Edits to a minibinder against Thermodesulfobacteriota lactoylglutathione lyase

Target lactoylglutathione lyase sequence: MEVDHIGYVVLDMNTAVKKFTDIYGFILKDDIIYDPQQHVHLGMLSSSNGYQVELIQPIDKKSPSYDFMLKGGGFHHFCYKVENIDDSINRLKNSGHLLITRPVAAPLLDKRHVAFLFSKADKQIIELVETKER

Starting 70-residue minibinder: NKPPSGETSAEKMARRRERFDEALEKFEDKAEEYEESLGEDPSDEEAKEYLLEAYRLYADVRFEQVLLLL

Computed backbone of the complex, before any changes:
């Protein structure tokens, strides 16, 4: 599986963007946007060799990542590219993963389907994003 | 409760492992609950609700994991 991006939770978007761009040499790919469903500001950063970081700033306690931010934030999860999300879910469930959400369209990822799983071995959430239309 | 003054390193690690195990159990129990409900074909809004609850419990898992590694 290829990595599409990592999710990285931050307290303040402007401070985080400045740090990643000035110190770590990332480039902000697009304008900062607001996701009304998750109550977050989002910024996509890219390194010179194509590694992508999605900065996630929760706005209030309605945001799913709000408590994570208050506990220090930082690296949240990997998002992997998959060709068929249903097939990938089935393989991962047979490899010690728990499905958290069924595939749903992600408006901010060009309406590609995404799903979230938990790796029992790694004790970590992962995201899948489908790269092909059915 | 705050740890007692003069806690040993071994006692500190045991307490941190217990907290981590509890946070992980709560998360895994909730995730299994979601898996059982998937056969009912939840709406997009219900799926997002499950994600919100999972993220909140995951924050505890990640927090206790970090403390365990210190």
């Amino acid at each position: 599986m290829e990595v599409d991006h990592i999710g990285y939770v931050v307290l303040d978007m402007n401070t985080a963007v400045k740090k990643f761009t000035d110190i770590y040499g990332f480039i902000l790919k697009d304008d900062i946007i607001y996701d009304p469903q998750q109550h977050v500001h989002l910024g996509m950063l890219s390194s010179s060799n194509g590694y992508q970081v999605e900065l996630i700033q929760p706005i209030d306690k309605k945001s799913p990542s709000y408590d994570f931010m208050l506990k220090g934030g930082g690296f949240h999860h990997f998002c992997y590219k998959v060709e068929n999300i249903d097939d990938s879910i089935n393989r991962l469930k047979n490899s010690g993963h728990l499905l958290i959400t069924r595939p749903v369209a992600a408006p901010l990822l060009d309406k590609r389907h995404v799903a979230f799983l938990f790796s029992k071995a790694d004790k970590q959430i992962i995201e899948l994003v489908e790269t092909k239309e059915r | 409760n705050k740890p007692p003054s003069g806690e040993t390193s071994a006692e500190k690690m045991a307490r941190r492992r217990e907290r981590f195990d509890e946070a992980l159990e709560k998360f895994e129990d909730k995730a299994e609950e979601y898996e059982e409900s998937l056969g009912e074909d939840p709406s997009d809004e219900e799926a997002k609700e499950y994600l919100l609850e999972a993220y909140r419990l995951y924050a505890d898992v990640r927090f206790e994991q970090v403390l365990l590694l210190l």

The site on the target combined hydrophobic strand residues (L98, L99, F116, F118, I125), a loop carrying I100, T101 and R102, and a stretch from P64 into a helix bearing D67, F68 and K71. It also included the polar residues Q37, Q38, H76, K93 and K123. The binder had two helices joined by a loop and initially had no reliable placement on the target. All binding outcomes below came from assessing the interfaces of predicted structures, so neither structures nor outcomes were measured.

Step 1. F27Y and E35Y in helix 1, with Y55V and Y58S in helix 2, gave a poorer predicted binder than the start. Neither design could be placed reliably, so contacts offered no explanation.

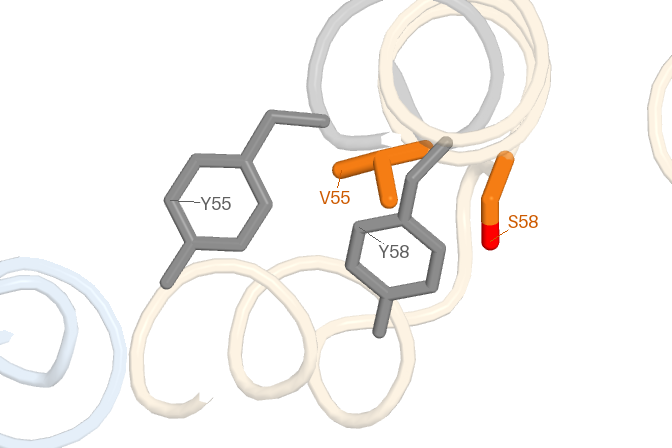
Y58S and Y55V, with the old binder laid onto the new pose, old side chains gray and new ones orange; target residues, blue in close-ups, are too distant to be drawn. In every panel, a dashed line is a polar contact in that particular model; the discussion ignores those that don't recur across predictions.

Step 2. A59L, in helix 2, ranked worse than the start. The larger hydrophobic side chain left the binding position as uncertain as before.

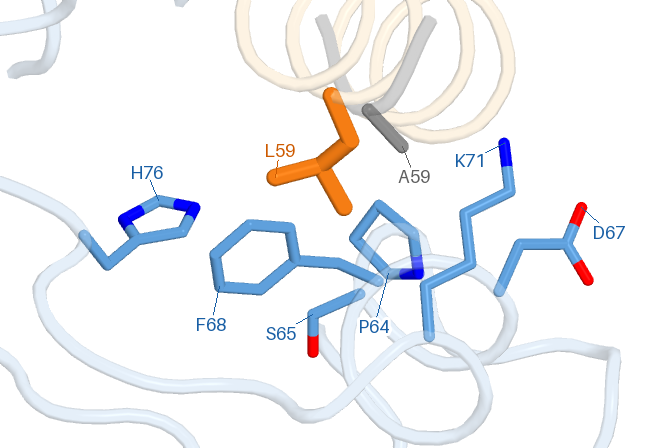
A59L beside target P64, D67, F68, K71 and H76.

Step 3. With Y58R, the design ranked worse. Trading a helix 2 aromatic ring for a flexible, positively charged side chain produced no dependable interface to interpret.

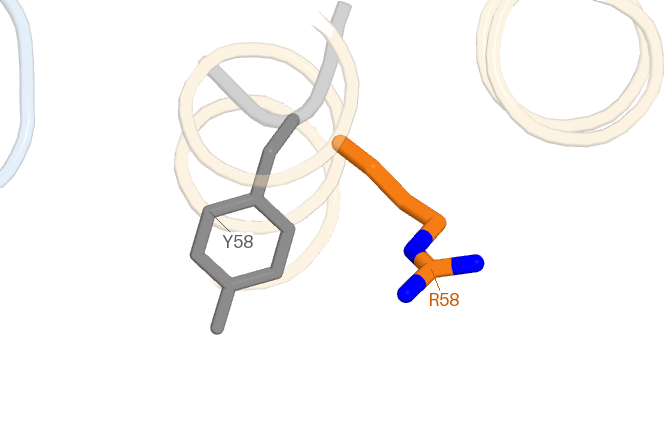
Y58R, with the old binder laid onto the new pose and no target residue near enough to draw.

Step 4. D44L, L52A, R62T and F63M together made a poorer predicted binder. Helix 2 lost two charges and had two hydrophobic side chains altered, but without a settled pose the cause remained unknown.

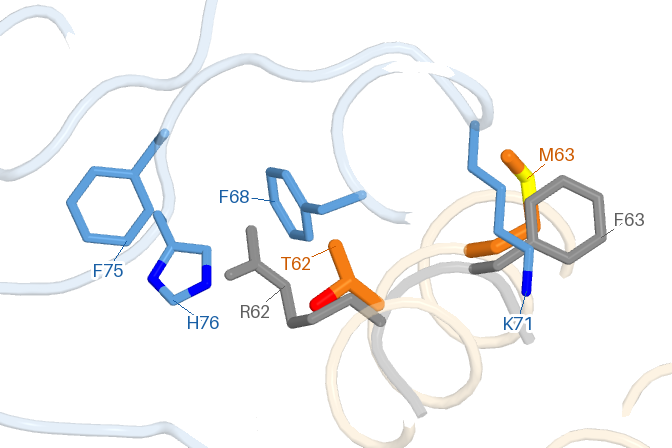
R62T and F63M near target F68, K71, F75 and H76.

Step 5. A59E ranked worse. Like leucine at this position, the acidic side chain yielded no trustworthy pose, and the start remained the running best.

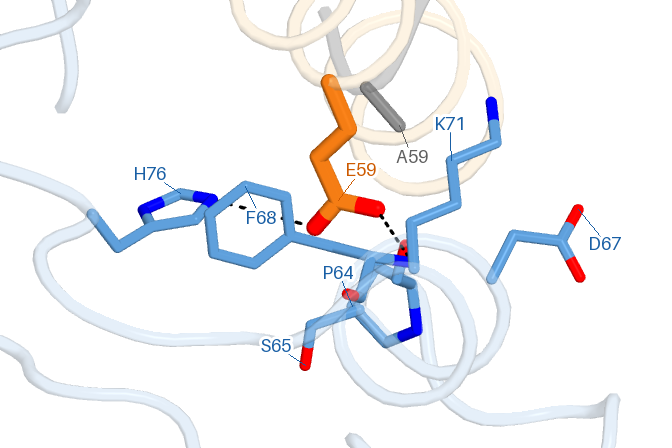
A59E beside target P64, D67, F68, K71 and H76.

Step 6. L51Y, in helix 2, gave a far better predicted binder and became the running best. A defined pose emerged, with the tyrosine lying against target I100 and T101. Its broad ring and polar hydroxyl plausibly suited this partly hydrophobic, partly polar loop better than leucine had.

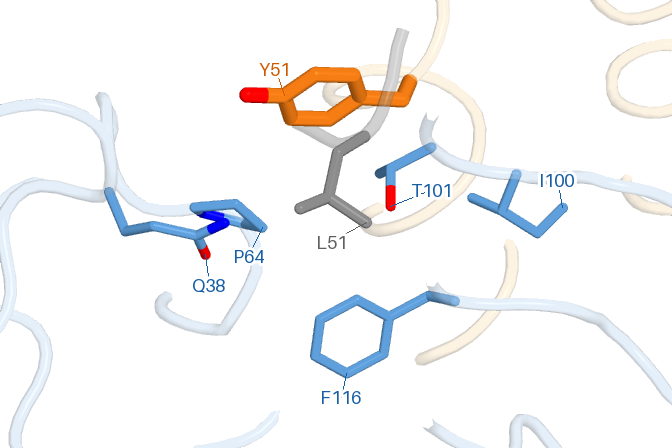
L51Y among target Q38, P64, I100, T101 and F116.

Step 7. A59I ranked far worse than the running best. The alanine had rested against D67, F68 and K71 of the target helix, whereas the isoleucine variant lost its defined pose. The helices probably approached too closely here to admit a bulky, branched side chain.

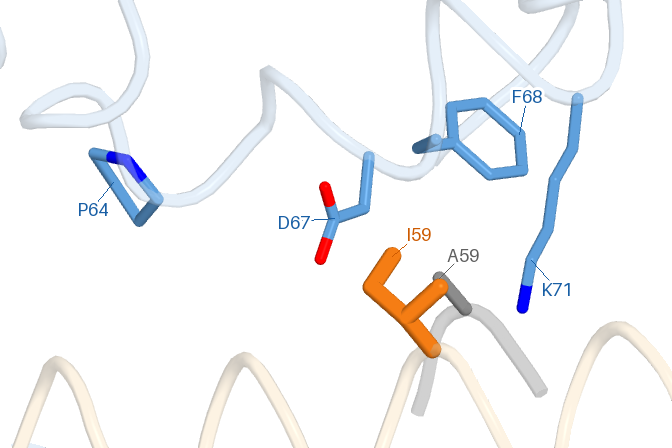
A59I with target P64, D67, F68 and K71.

Step 8. Combining F27G and L38I in helix 1 produced a far poorer predicted binder. Binder F27 had touched target F118, and binder L38 had met target L99 and R102; afterwards the binder could not be placed reliably. Glycine removed a hydrophobic side chain and tends to weaken helices, while isoleucine changed the shape at position 38, so either could have contributed.

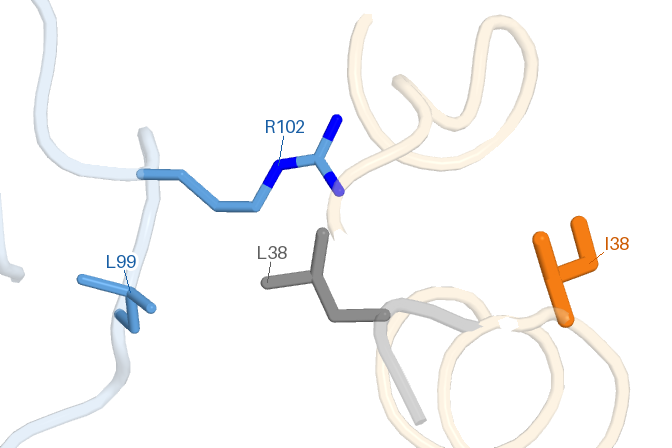
L38I near target L99 and R102, with the variant laid onto the earlier design's pose.

Step 9. F20L, E35F, P42M and S43T ranked worse as a group. In helix 1, L20 lacked the contact of F20 with target K123. Binder F35 touched target L99 but gave up the glutamate's salt bridge to target K93, contact with L98 and hydrogen bond to the L99 backbone. In the binder loop, M42 kept a backbone hydrogen bond to target R102 and T43 added one, but D41 lost its salt bridge to that arginine. These losses may have outweighed the gains, which included contacts with target L98 and H76 elsewhere.

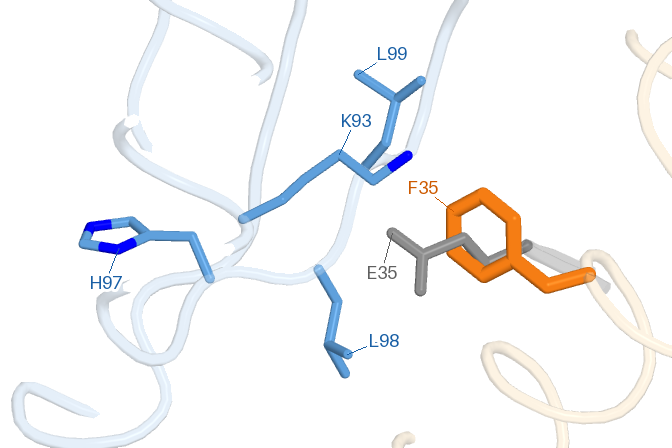
E35F with target K93, H97, L98 and L99.

Step 10. F27L with Y34T made a better predicted binder, and both helix 1 edits were carried forward. Leucine preserved the contact with target F118. Threonine stayed against target I100, though without the tyrosine's hydrogen bond to its backbone. Binder A31 now reached target L98 and F118, and binder E35 lay against target L99 but lost its salt bridge to K93. Binder Y58 lost contacts with target F118 and I125. The smaller side chains may have let helix 1 settle closer, although neither edit was tested alone.

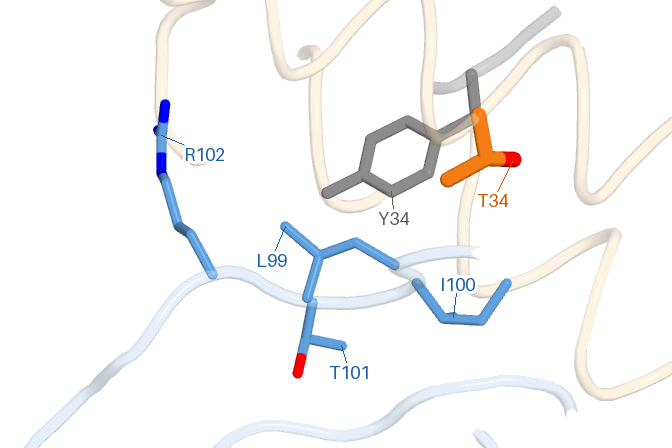
Y34T beside target L99, I100, T101 and R102.

Step 11. On its own, L38I ranked far worse. Leucine had nestled against target L99 and T101, and no dependable pose survived the swap. Because the two residues are isomers, the result pointed to shape: branching next to the backbone probably suited this helical contact poorly.

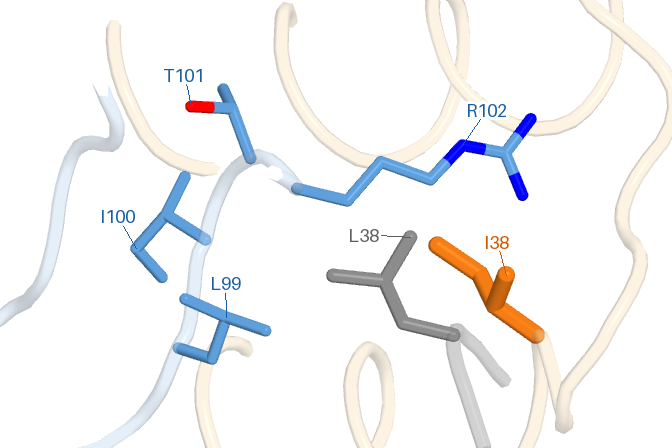
L38I near target L99, I100, T101 and R102, with the variant laid onto the earlier design's pose.

Step 12. Y55S, in helix 2, ranked better and entered the running best. Tyrosine had contacted target P64, H76, I100, F116 and I125, whereas serine touched only P64, and binder A54 lost contact with target I100. The contacts alone did not explain the gain, though the large ring may have crowded the interface.

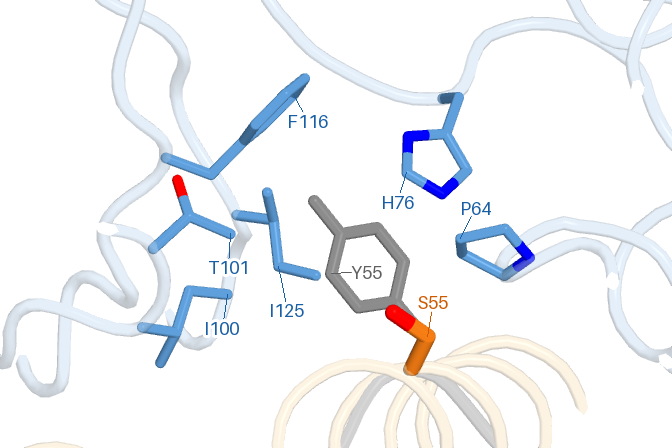
Y55S among target P64, H76, I100, F116 and I125.

Step 13. D44N, at the start of helix 2, yielded a far poorer predicted binder. Aspartate had formed a salt bridge with target R102, while the similarly sized but neutral asparagine made no steady contact, suggesting that the charge mattered. Helix 1 contacts also shifted, with binder L24 moving from target K123 to K120 and binder L27 from target F118 to L98.

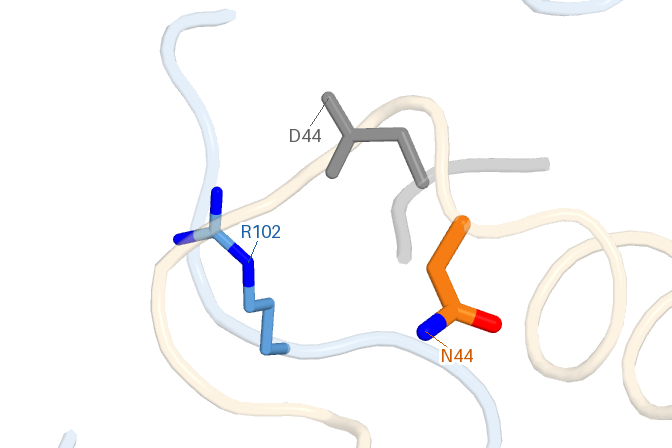
D44N with target R102.

Step 14. The design carrying A31N, E35L, Y51L and R62M ranked far worse. Binder A31 had met target L98 and F118, and binder Y51 had met target P64, I100 and T101. Binder E35 had hydrogen-bonded to the target backbone at L99, and binder R62 at F75 and H76. The variant had no reliable placement. Undoing step 6 was a likely contributor, but the four effects could not be separated.

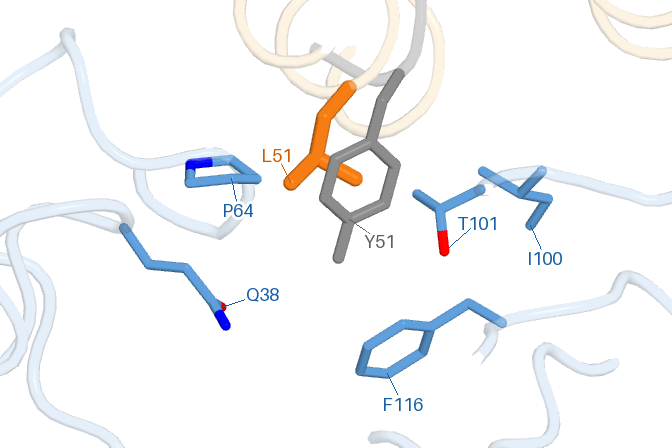
Y51L among target Q38, P64, I100, T101 and F116.

Step 15. D29A left the ranking essentially unchanged and was not kept. Neither residue at this helix 1 position made lasting contact with the target, which probably explained why removing the charge mattered little.

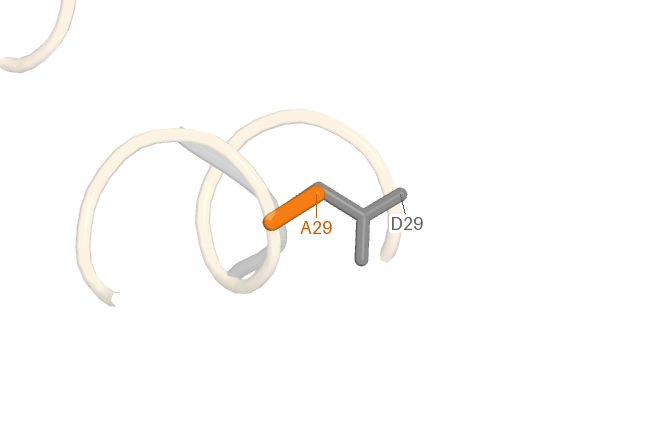
D29A, with no target residue close enough to draw.

Step 16. L27I was a far poorer predicted binder. Isoleucine still touched target F118, but binder A31 lost that partner. Binder E35 exchanged its packing against target K93 and L98 for a salt bridge to K93. Branching near the backbone may have disturbed the seating of helix 1, even with the local contact intact.

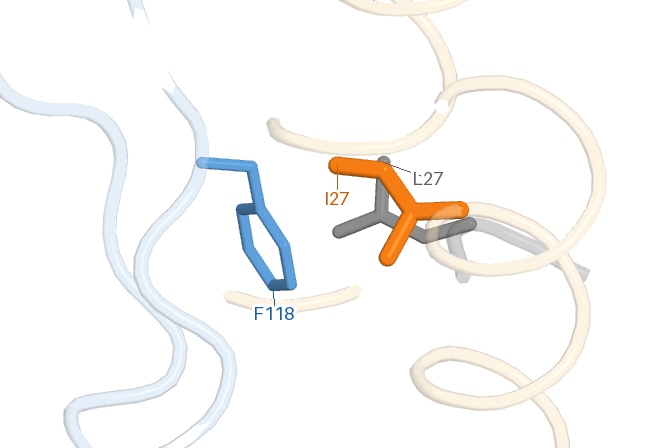
L27I with target F118.

Step 17. Paired, L38I and K48Y ranked worse, and neither was kept. In helix 2, Y48 retained the lysine's hydrogen bond to the target Q37 backbone, added one to the K62 backbone and lay against Q37 and P64. Binder I38, however, lost the leucine's contacts with target L99, I100 and T101, and binder A31, E32 and T34 also lost contacts. Given step 11, isoleucine was the likelier cause.

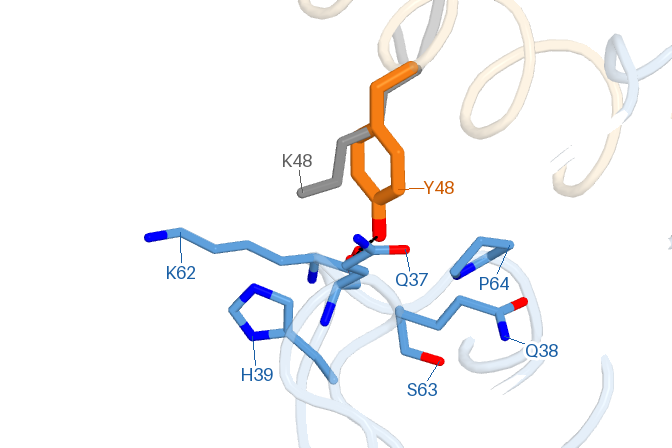
K48Y near target Q37, Q38, K62 and P64.

Step 18. E49A ranked about level with the running best, which stayed as it was. This helix 2 position did not steadily engage the target as either glutamate or alanine.

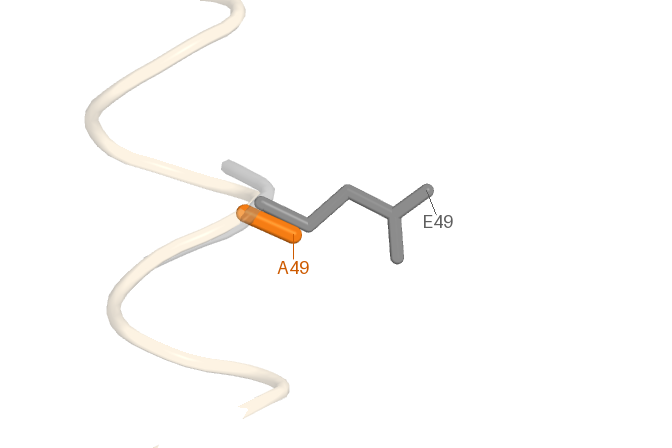
E49A, with no target residue close enough to draw.

Step 19. E28I, K48Y, F63L and Q65R gave a better predicted binder, and all four were kept. Where lysine had bonded only to the target Q37 backbone, Y48 also bonded to the K62 backbone and rested against Q37, Q38 and P64. The longer R65 hydrogen-bonded to the target K123 backbone, whereas glutamine had lacked a steady partner. Binder L63 kept the contact with target K71, and I28, like the glutamate, only grazed target L98, F118 and K120. Among other shifts, binder Y51 gained a hydrogen bond to target Q38 and left I100. The new contacts suggested Y48 and R65 as contributors, but no edit was isolated.

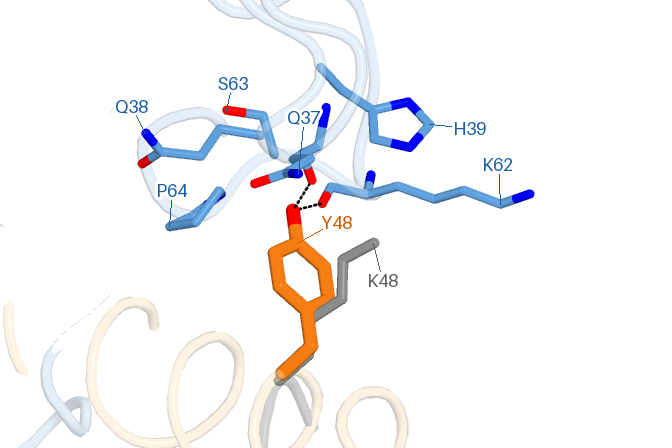
K48Y near target Q37, Q38, H39, K62, S63 and P64.

The design from step 19 was the best overall, ranking far better than the start with a confidently predicted interface. It carried F27L, E28I, Y34T, K48Y, L51Y, Y55S, F63L and Q65R.

Final sequence: NKPPSGETSAEKMARRRERFDEALEKLIDKAEETEESLGEDPSDEEAYEYYLEASRLYADVRLERVLLLL

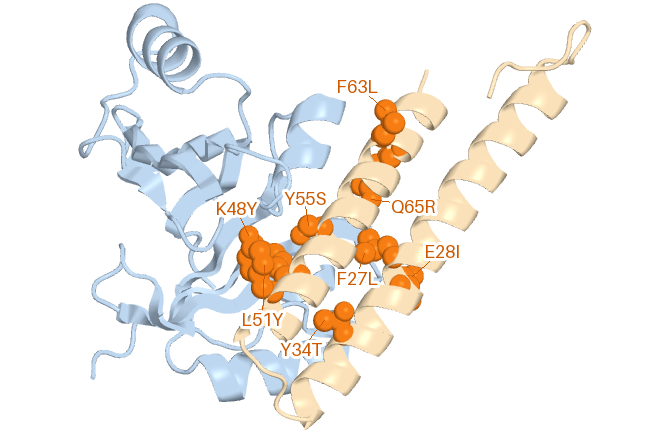
The whole final complex, with the target pale blue, the binder pale orange and side chains that differ from the start as orange spheres.

On helix 1, the predictions favored a closely fitted, largely hydrophobic face: leucine at 27 against target F118, leucine at 38 against target L99 and T101, and compact A31 and T34 between them. On helix 2, they favored tyrosine at 51 by target Q38, P64 and T101, serine over tyrosine at 55, and alanine at 59 against the target helix. Binder Y58 supplied an aromatic ring to target F68, H76, F118 and I125.

Among polar contacts, the predictions favored a negative charge at binder position 44, which joined binder D41 in pairing with target R102. Binder E35, Y48, R62 and R65 hydrogen-bonded to the target backbone, though these positions were only ever edited alongside others. Positions 29 and 49 tolerated alanine. The clearest things to avoid for predicted binding were isoleucine at 27 or 38, a larger side chain at 59 and loss of the charge at 44.